Biochemist: The target is a DUF4397 domain-containing protein from Clostridium.

Target sequence: MYFRNNSDNLNNKSNILTFVRLLHASPDAPPVDVYVNNLPLIKDFHYKEFTNYVKLLPGKYNIKIVKSNNPSETLYDTILDIPENKIFTIAAIGKFPNDFELYPIIESYTGPVNDNEVKIRIVNLIPESPNLDVSLNDNEITFNDLMYKEVENYKEIPPKKYSFDIKFQNTDITMLYIPNALLKPTKFYTLYLVGILGTKPGVEGLIPLDGITYLNHYSDM

Starting binder: MRLRPFADVDLGQEEMEEVMKKLEEAFERLKDEPGVVVENRGRRFLLANIRGRNYAFEIVDDDEDD

Co-folded model of the target and the binder:
């Protein structure tokens, strides 16, 4: 225990804290344990899993990822610099082991407050993916030129059921079809495209509710 | 004979671009045919409309009969 904390830290935690969840989206990586500043905070973290959001003070964090049940085998060791007052999904991505990385994906929105609409974006996390186009409900809404790791701003769309037709860019050839996703008003969603083309695990989409939906009340920007 | 969805076909990026170009050229034939077969580097690919959406497959022969 050290005395570096003062009363301003206690009063400032809700105003300066950053929220972080992890996503395991490295499709050929094993289950992992995650150490933060040498503390084992996440155990047995599998492909396609999300953690809950946790609150972090801003600052530098040593992140060490080891193979589950083999803590002497370090798979990734880095320093993440966590800014104040943000919301992240930090994704483990890339082909294991040589392209494995932690990729911060910020959850932010600066558009008009309209509580009657859905906020949606699509993030392509398929390693070595060709560029993709996505059509919702037979081209009612489109997302074009989705490159690997590209993060676009949220789009506002009407709340209803959507079918996502993920196509190879500039073609009408479907790579992946996700039918009947109900997107609710006021909610923020990200469609994460994950997997590996040409081998297992095959491509699929994950549509979590994003924490900016219920955590953004602490932002004063 | 089996059909492997195109997303599950192991192609290098150069070969994938070649195949996609041939499949795009085949769309005109799809207007008059229930499915269109193209060949690239000795492999065969099927373009077909299934329930209103266009899919591509590799046509894969079984390694052995039985």
């Amino acid at each position: 225990m050290y005395f570096r904390n003062n009363s301003d830290n206690l009063n400032n935690k809700s105003n300066i804290l950053t929220f972080v969840r992890l996503l395991h989206a490295s499709p050929d990586a094993p289950p992992v344990d995650v150490y933060v500043n040498n503390l084992p905070l996440i155990k047995d973290f599998h492909y396609k899993e999300f953690t809950n959001y946790v609150k972090l003070l801003p600052g530098k964090y040593n992140i060490k990822i080891v193979k589950s049940n083999n803590p002497s085998e370090t798979l990734y060791d880095t320093i993440l610099d966590i800014p104040e007052n943000k919301i992240f999904t930090i994704a483990a991505i890339g082909k294991f082991p040589n392209d494995f990385e932690l990729y911060p994906i910020i959850e932010s929105y600066t558009g008009p407050v309209n509580d009657n609409e859905v906020k949606i974006r699509i993030v392509n996390l398929i390693p070595e993916s060709p560029n993709l186009d996505v059509s919702l409900n037979d081209n009612e809404i489109t997302f074009n030129d989705l490159m690997y790791k590209e993060v676009e701003n949220y789009k506002e769309i009407p709340p209803k059921k959507y079918s996502f037709d993920i196509k190879f860019q500039n073609t009408d050839i479907t790579m992946l079809y996700i039918p009947n996703a109900l997107l609710k008003p006021t909610k923020f969603y990200t469609l994460y495209l994950v997997g590996i083309l040409g081998t297992k695990p095959g491509v699929e989409g994950l549509i979590p509710l994003d924490g900016i939906t219920y955590l953004n009340h602490y932002s004063d920007m | 004979m089996r059909l492997r969805p195109f997303a599950d076909v192991d192609l290098g990026q150069e070969e994938m671009e070649e195949v996609m170009k041939k499949l795009e050229e085949a769309f005109e034939r799809l207007k008059d045919e229930p499915g269109v077969v193209v060949e690239n580097r000795g492999r065969r690919f099927l373009l077909a409309n299934i329930r209103g959406r266009n899919y591509a497959f590799e046509i894969v022969d079984d390694d052995e009969d039985d």

Structural biologist: All structures and binding outcomes here are predictions, unsupported by any experiment.

Biochemist: What does L47M do to the binder?

Structural biologist: Predicted binding is unchanged. Methionine in this strand rests against target I173 as leucine does, although binder F27 loses its contact with I173. The starting design remains the incumbent, our best so far.

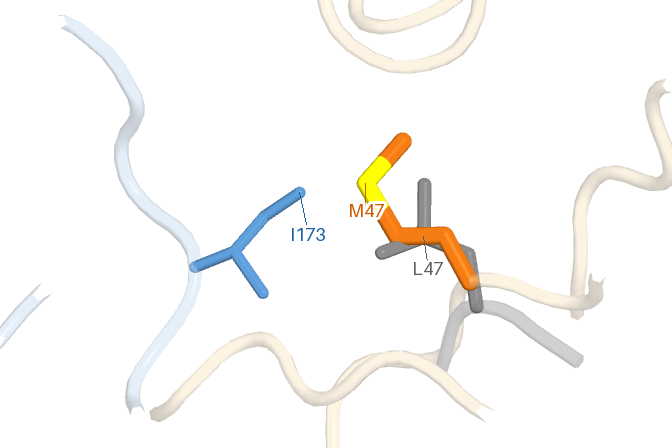
L47M beside target I173, with the old side chain gray, the new one orange and the target blue. These views use one predicted model apiece and draw its polar contacts as dashes; the text follows the consensus of the predictions, so the two can differ.

Biochemist: And A7L together with Y55W?

Structural biologist: The pair is predicted to be harmless but no help, and is dropped. Binder L7, in a loop, keeps the backbone hydrogen bond to target G198 and reaches V203. In a strand, W55 retains tyrosine's contact with target T174 and adds Y177, while binder R53 gains a salt bridge to target D138. Extra contacts need not make a better design.

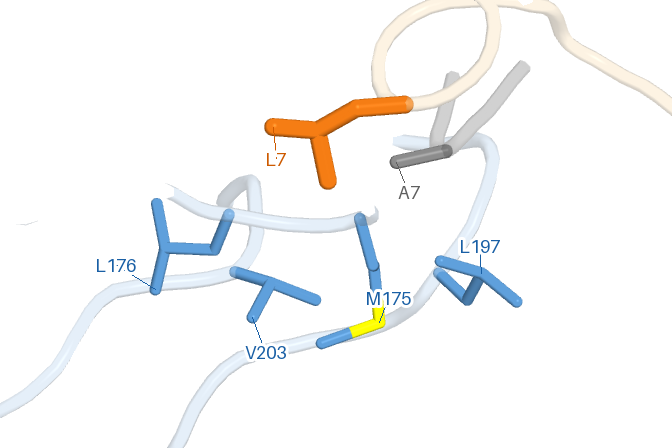
A7L among target M175, L176, L197 and V203.

Biochemist: What about N40H?

Structural biologist: Computed binding stays level, so the incumbent stands. Neither side chain at this strand position touches the target consistently, which probably explains the indifference.

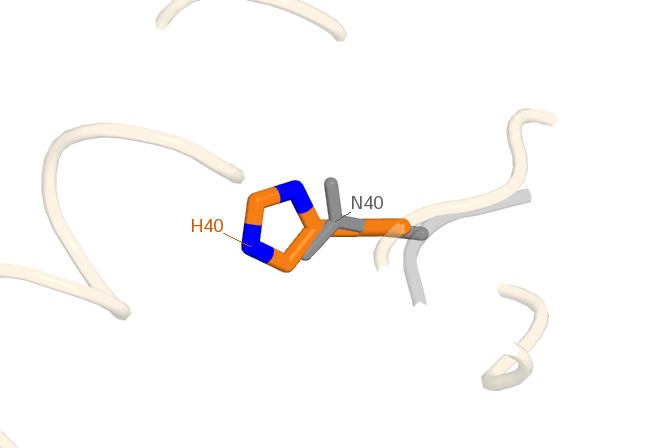
N40H, with no target residue near enough to draw.

Biochemist: How does the variant with V19F and N54V fare?

Structural biologist: It is predicted to impair binding and is set aside. In the incumbent, helical V19 has no lasting target contact, whereas the strand residue N54 hydrogen-bonds to target D172 and, backbone to backbone, to T174. Valine's side chain cannot hydrogen-bond, a plausible cost, but the variant's placement is uncertain and neither substitution can be singled out.

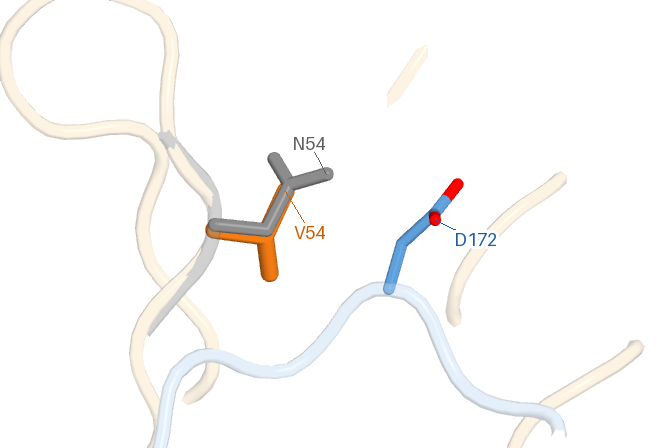
N54V next to target D172.

Biochemist: What happens with Y55Q?

Structural biologist: Computed binding goes down, so tyrosine stays. Its ring lies against target T174, and flexible, polar glutamine may replace that surface poorly. The modelled complex is too unreliable to show what glutamine touches.

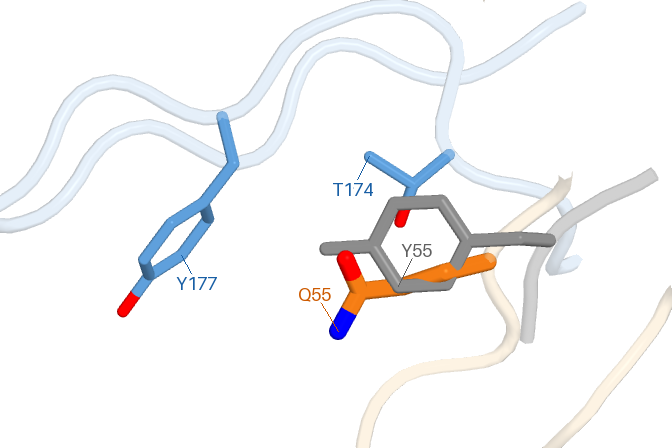
Y55Q with target T174 and Y177.

Biochemist: And L47W?

Structural biologist: That is computed to be unfavorable, and leucine is retained. Leucine and methionine both fit against target I173, so tryptophan may be too bulky or rigid. This is conjecture, since the variant cannot be positioned with confidence.

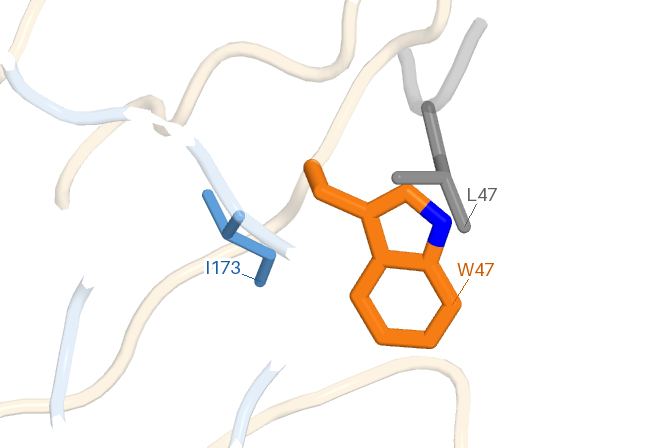
L47W alongside target I173.

Biochemist: What comes of M20L with E24A?

Structural biologist: Predicted binding is greatly improved, and this variant becomes the incumbent. Both positions lie in the binder's helix. M20 touches target F168 and T171, while L20 keeps F168 but leaves T171; A24 meets T171 as glutamate does. The contacts alone don't explain the gain. Leucine may offer a less flexible partner for the aromatic ring, and alanine favors a helix while removing a charge from the interface, but their contributions cannot be separated.

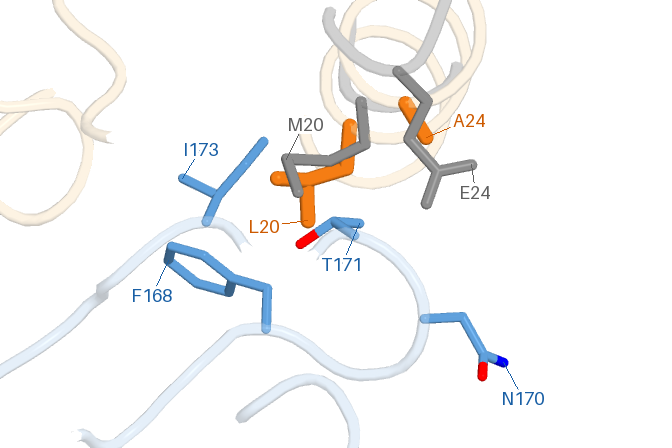
M20L and E24A facing target F168, N170, T171 and I173.

Biochemist: On that background, what does A7V do?

Structural biologist: Computed binding goes up, and valine is carried forward. The backbone hydrogen bond to target G198 persists, and the side chain now nestles against target M175 and L197. Its branched shape seems to fill hydrophobic space that alanine leaves open. The longer leucine brings no net gain in the earlier variant, though Y55W and the different background cloud that comparison.

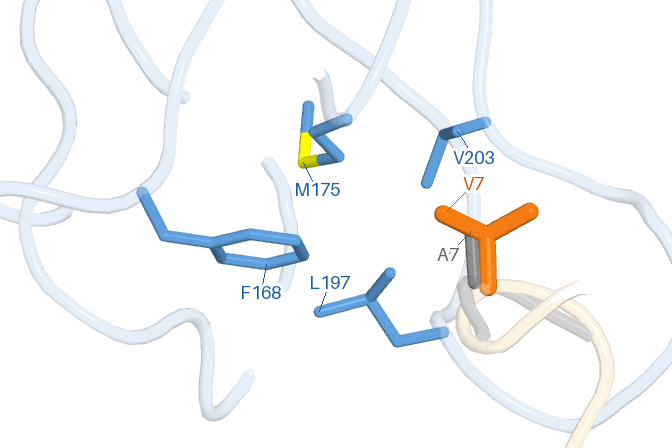
A7V amid target F168, M175, L197 and V203.

Biochemist: How about L20F?

Structural biologist: It is predicted to be very harmful, so leucine stays. In this incumbent, L20 contacts target P130 and F168. Phenylalanine keeps F168 and trades P130 for T171 and I173. Elsewhere, binder V7 gains target V203, while binder M16 loses target L197. The larger ring may shift how the helix sits.

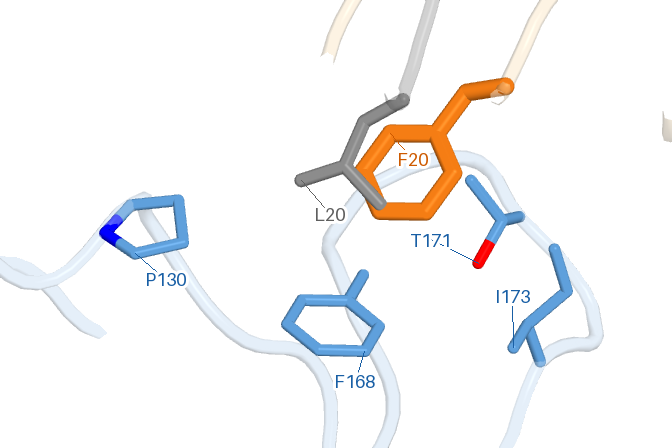
L20F with target P130, F168, T171 and I173.

Biochemist: What is the effect of F27I?

Structural biologist: The substitution is predicted to improve binding substantially, giving a new incumbent. Phenylalanine at this helix position touches target D172 and I173; isoleucine keeps only D172, and binder L20 loses target P130. Those losses offer no obvious explanation, though a smaller side chain might let the helix settle with less strain.

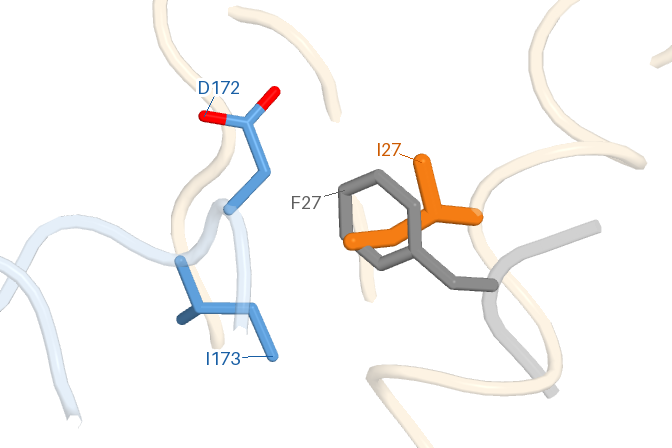
F27I near target D172 and I173.

Biochemist: And F6H?

Structural biologist: Predicted binding is sharply reduced, and the incumbent holds. F6, in the binder's loop, leans on target F168, which histidine only grazes. Binder L23 also loses target I173. A smaller, more polar ring appears to be a poor match for this hydrophobic patch.

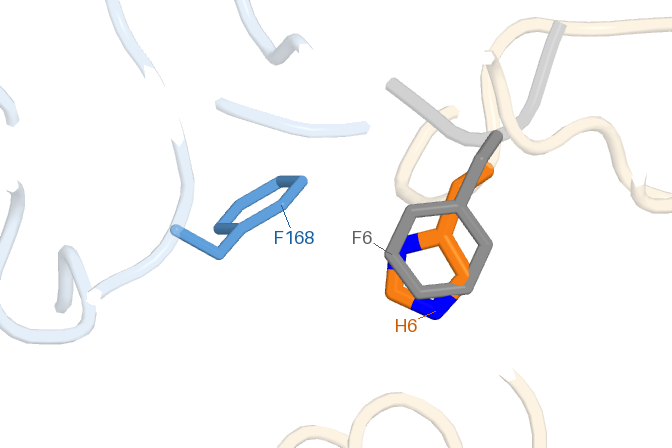
F6H opposite target F168.

Biochemist: What does Y55G give?

Structural biologist: It is computed to be unfavorable and is not kept. Tyrosine's contact with target T174 disappears, and glycine may also loosen the strand. Since glutamine fares poorly too, while tryptophan is tolerated alongside A7L, the position seems to prefer an aromatic side chain.

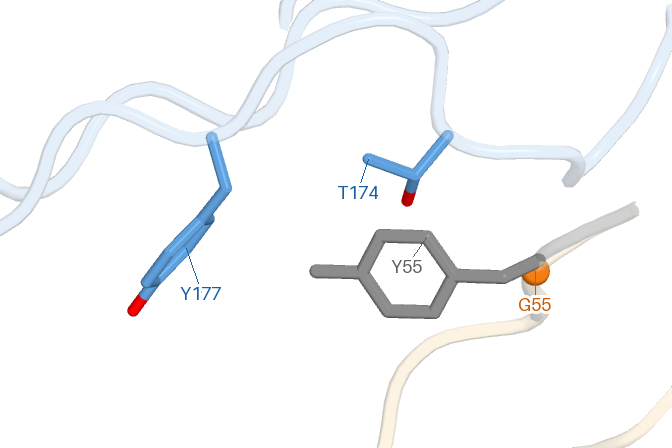
Y55G beside target T174 and Y177.

Biochemist: How does L20G compare with the incumbent?

Structural biologist: Computed binding goes down steeply, so L20 remains. Glycine gives up leucine's contact with target F168, and binder M16 loses target P130 and L197, although binder I27 gains target I173. Removing the side chain probably leaves a gap and destabilizes the helix. Taken with L20F, this suggests that a medium-sized hydrophobic residue fits best.

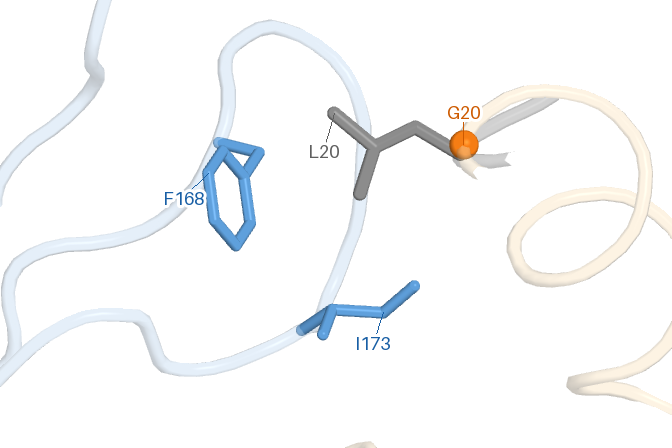
L20G with target F168 and I173.

Biochemist: What about R53I plus N54S?

Structural biologist: Together they are predicted to impair binding severely, and neither is adopted. On this binder strand, I53 keeps arginine's contact with target Y177 and adds T174. S54 preserves the backbone pairing with T174 but loses asparagine's hydrogen bonds to the side chain and backbone of target D172. Serine may be too short to reach. That reading agrees with the N54V variant, but neither isolates position 54.

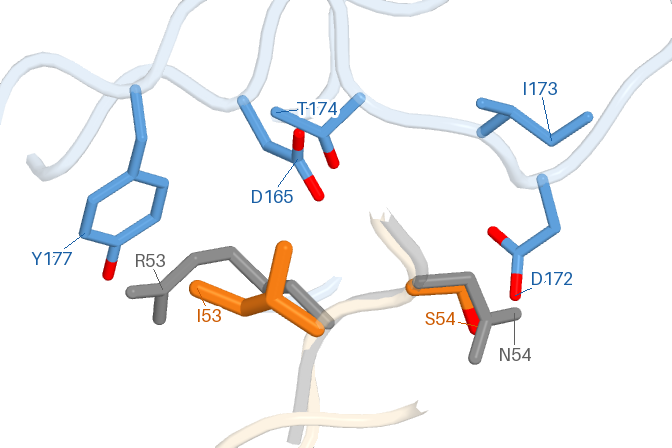
R53I and N54S with target D165, D172, I173, T174 and Y177.

Biochemist: And F6I combined with A56Y?

Structural biologist: Predicted binding is much reduced, leaving the incumbent in place. Binder I6 still meets target F168. In the strand, A56 only brushes target I173, whereas tyrosine presses against both I173 and F168. Meanwhile binder V7 loses target M175, and binder M16 loses target P130. Tyrosine may wedge the surfaces apart, or the ring at position 6 may be missed, or both.

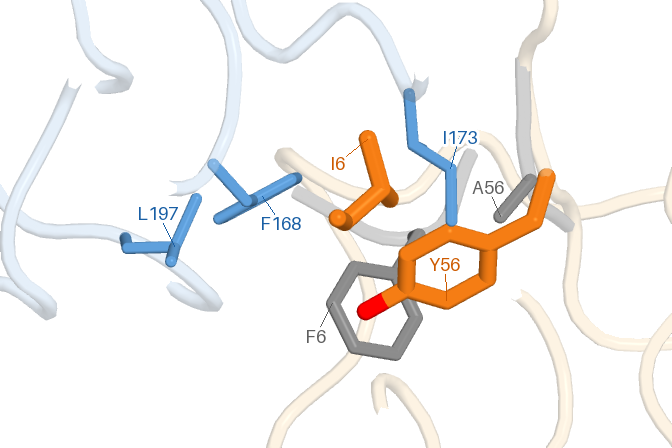
F6I and A56Y around target F168, I173 and L197.

Biochemist: Which design is best overall?

Structural biologist: The one carrying A7V, M20L, E24A and F27I. Its predicted binding is greatly improved over the start, and its interface is modelled with confidence.

Final binder: MRLRPFVDVDLGQEEMEEVLKKLAEAIERLKDEPGVVVENRGRRFLLANIRGRNYAFEIVDDDEDD

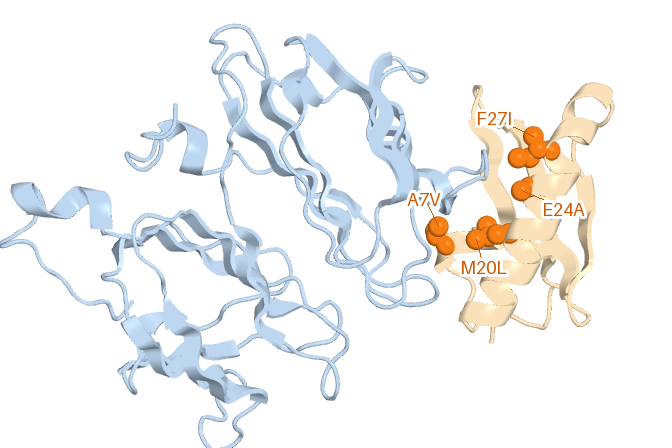
The whole final complex, with the target pale blue, the binder pale orange and side chains that differ from the start as orange spheres.

Biochemist: So what does this target want from a binder?

Structural biologist: The predictions favor closely fitted hydrophobic side chains beside a hydrogen-bonded strand. In the binder's loop, that means phenylalanine at 6 against target F168, and valine at 7 against M175, L197 and V203, with its backbone bonded to G198. Along the helix, they favor leucine at 20 paired with alanine at 24, and isoleucine at 27. Binder L23 and L47 cover target I173, with methionine tolerated at 47. Binder M16 touches target P130 and L197, and binder Q13 bonds to the backbone of target E128, though no variant probes 13, 16 or 23.

On the strand, where binder R53 lies against target Y177, the predictions point to asparagine at 54 for hydrogen bonding to target D172 and T174, and an aromatic residue at 55. They disfavor histidine at 6, large rings at 20 or 47, glycine at 20 or 55, and glutamine at 55, as well as the pairs V19F with N54V, R53I with N54S, and F6I with A56Y. Fit appears to matter more than added contact.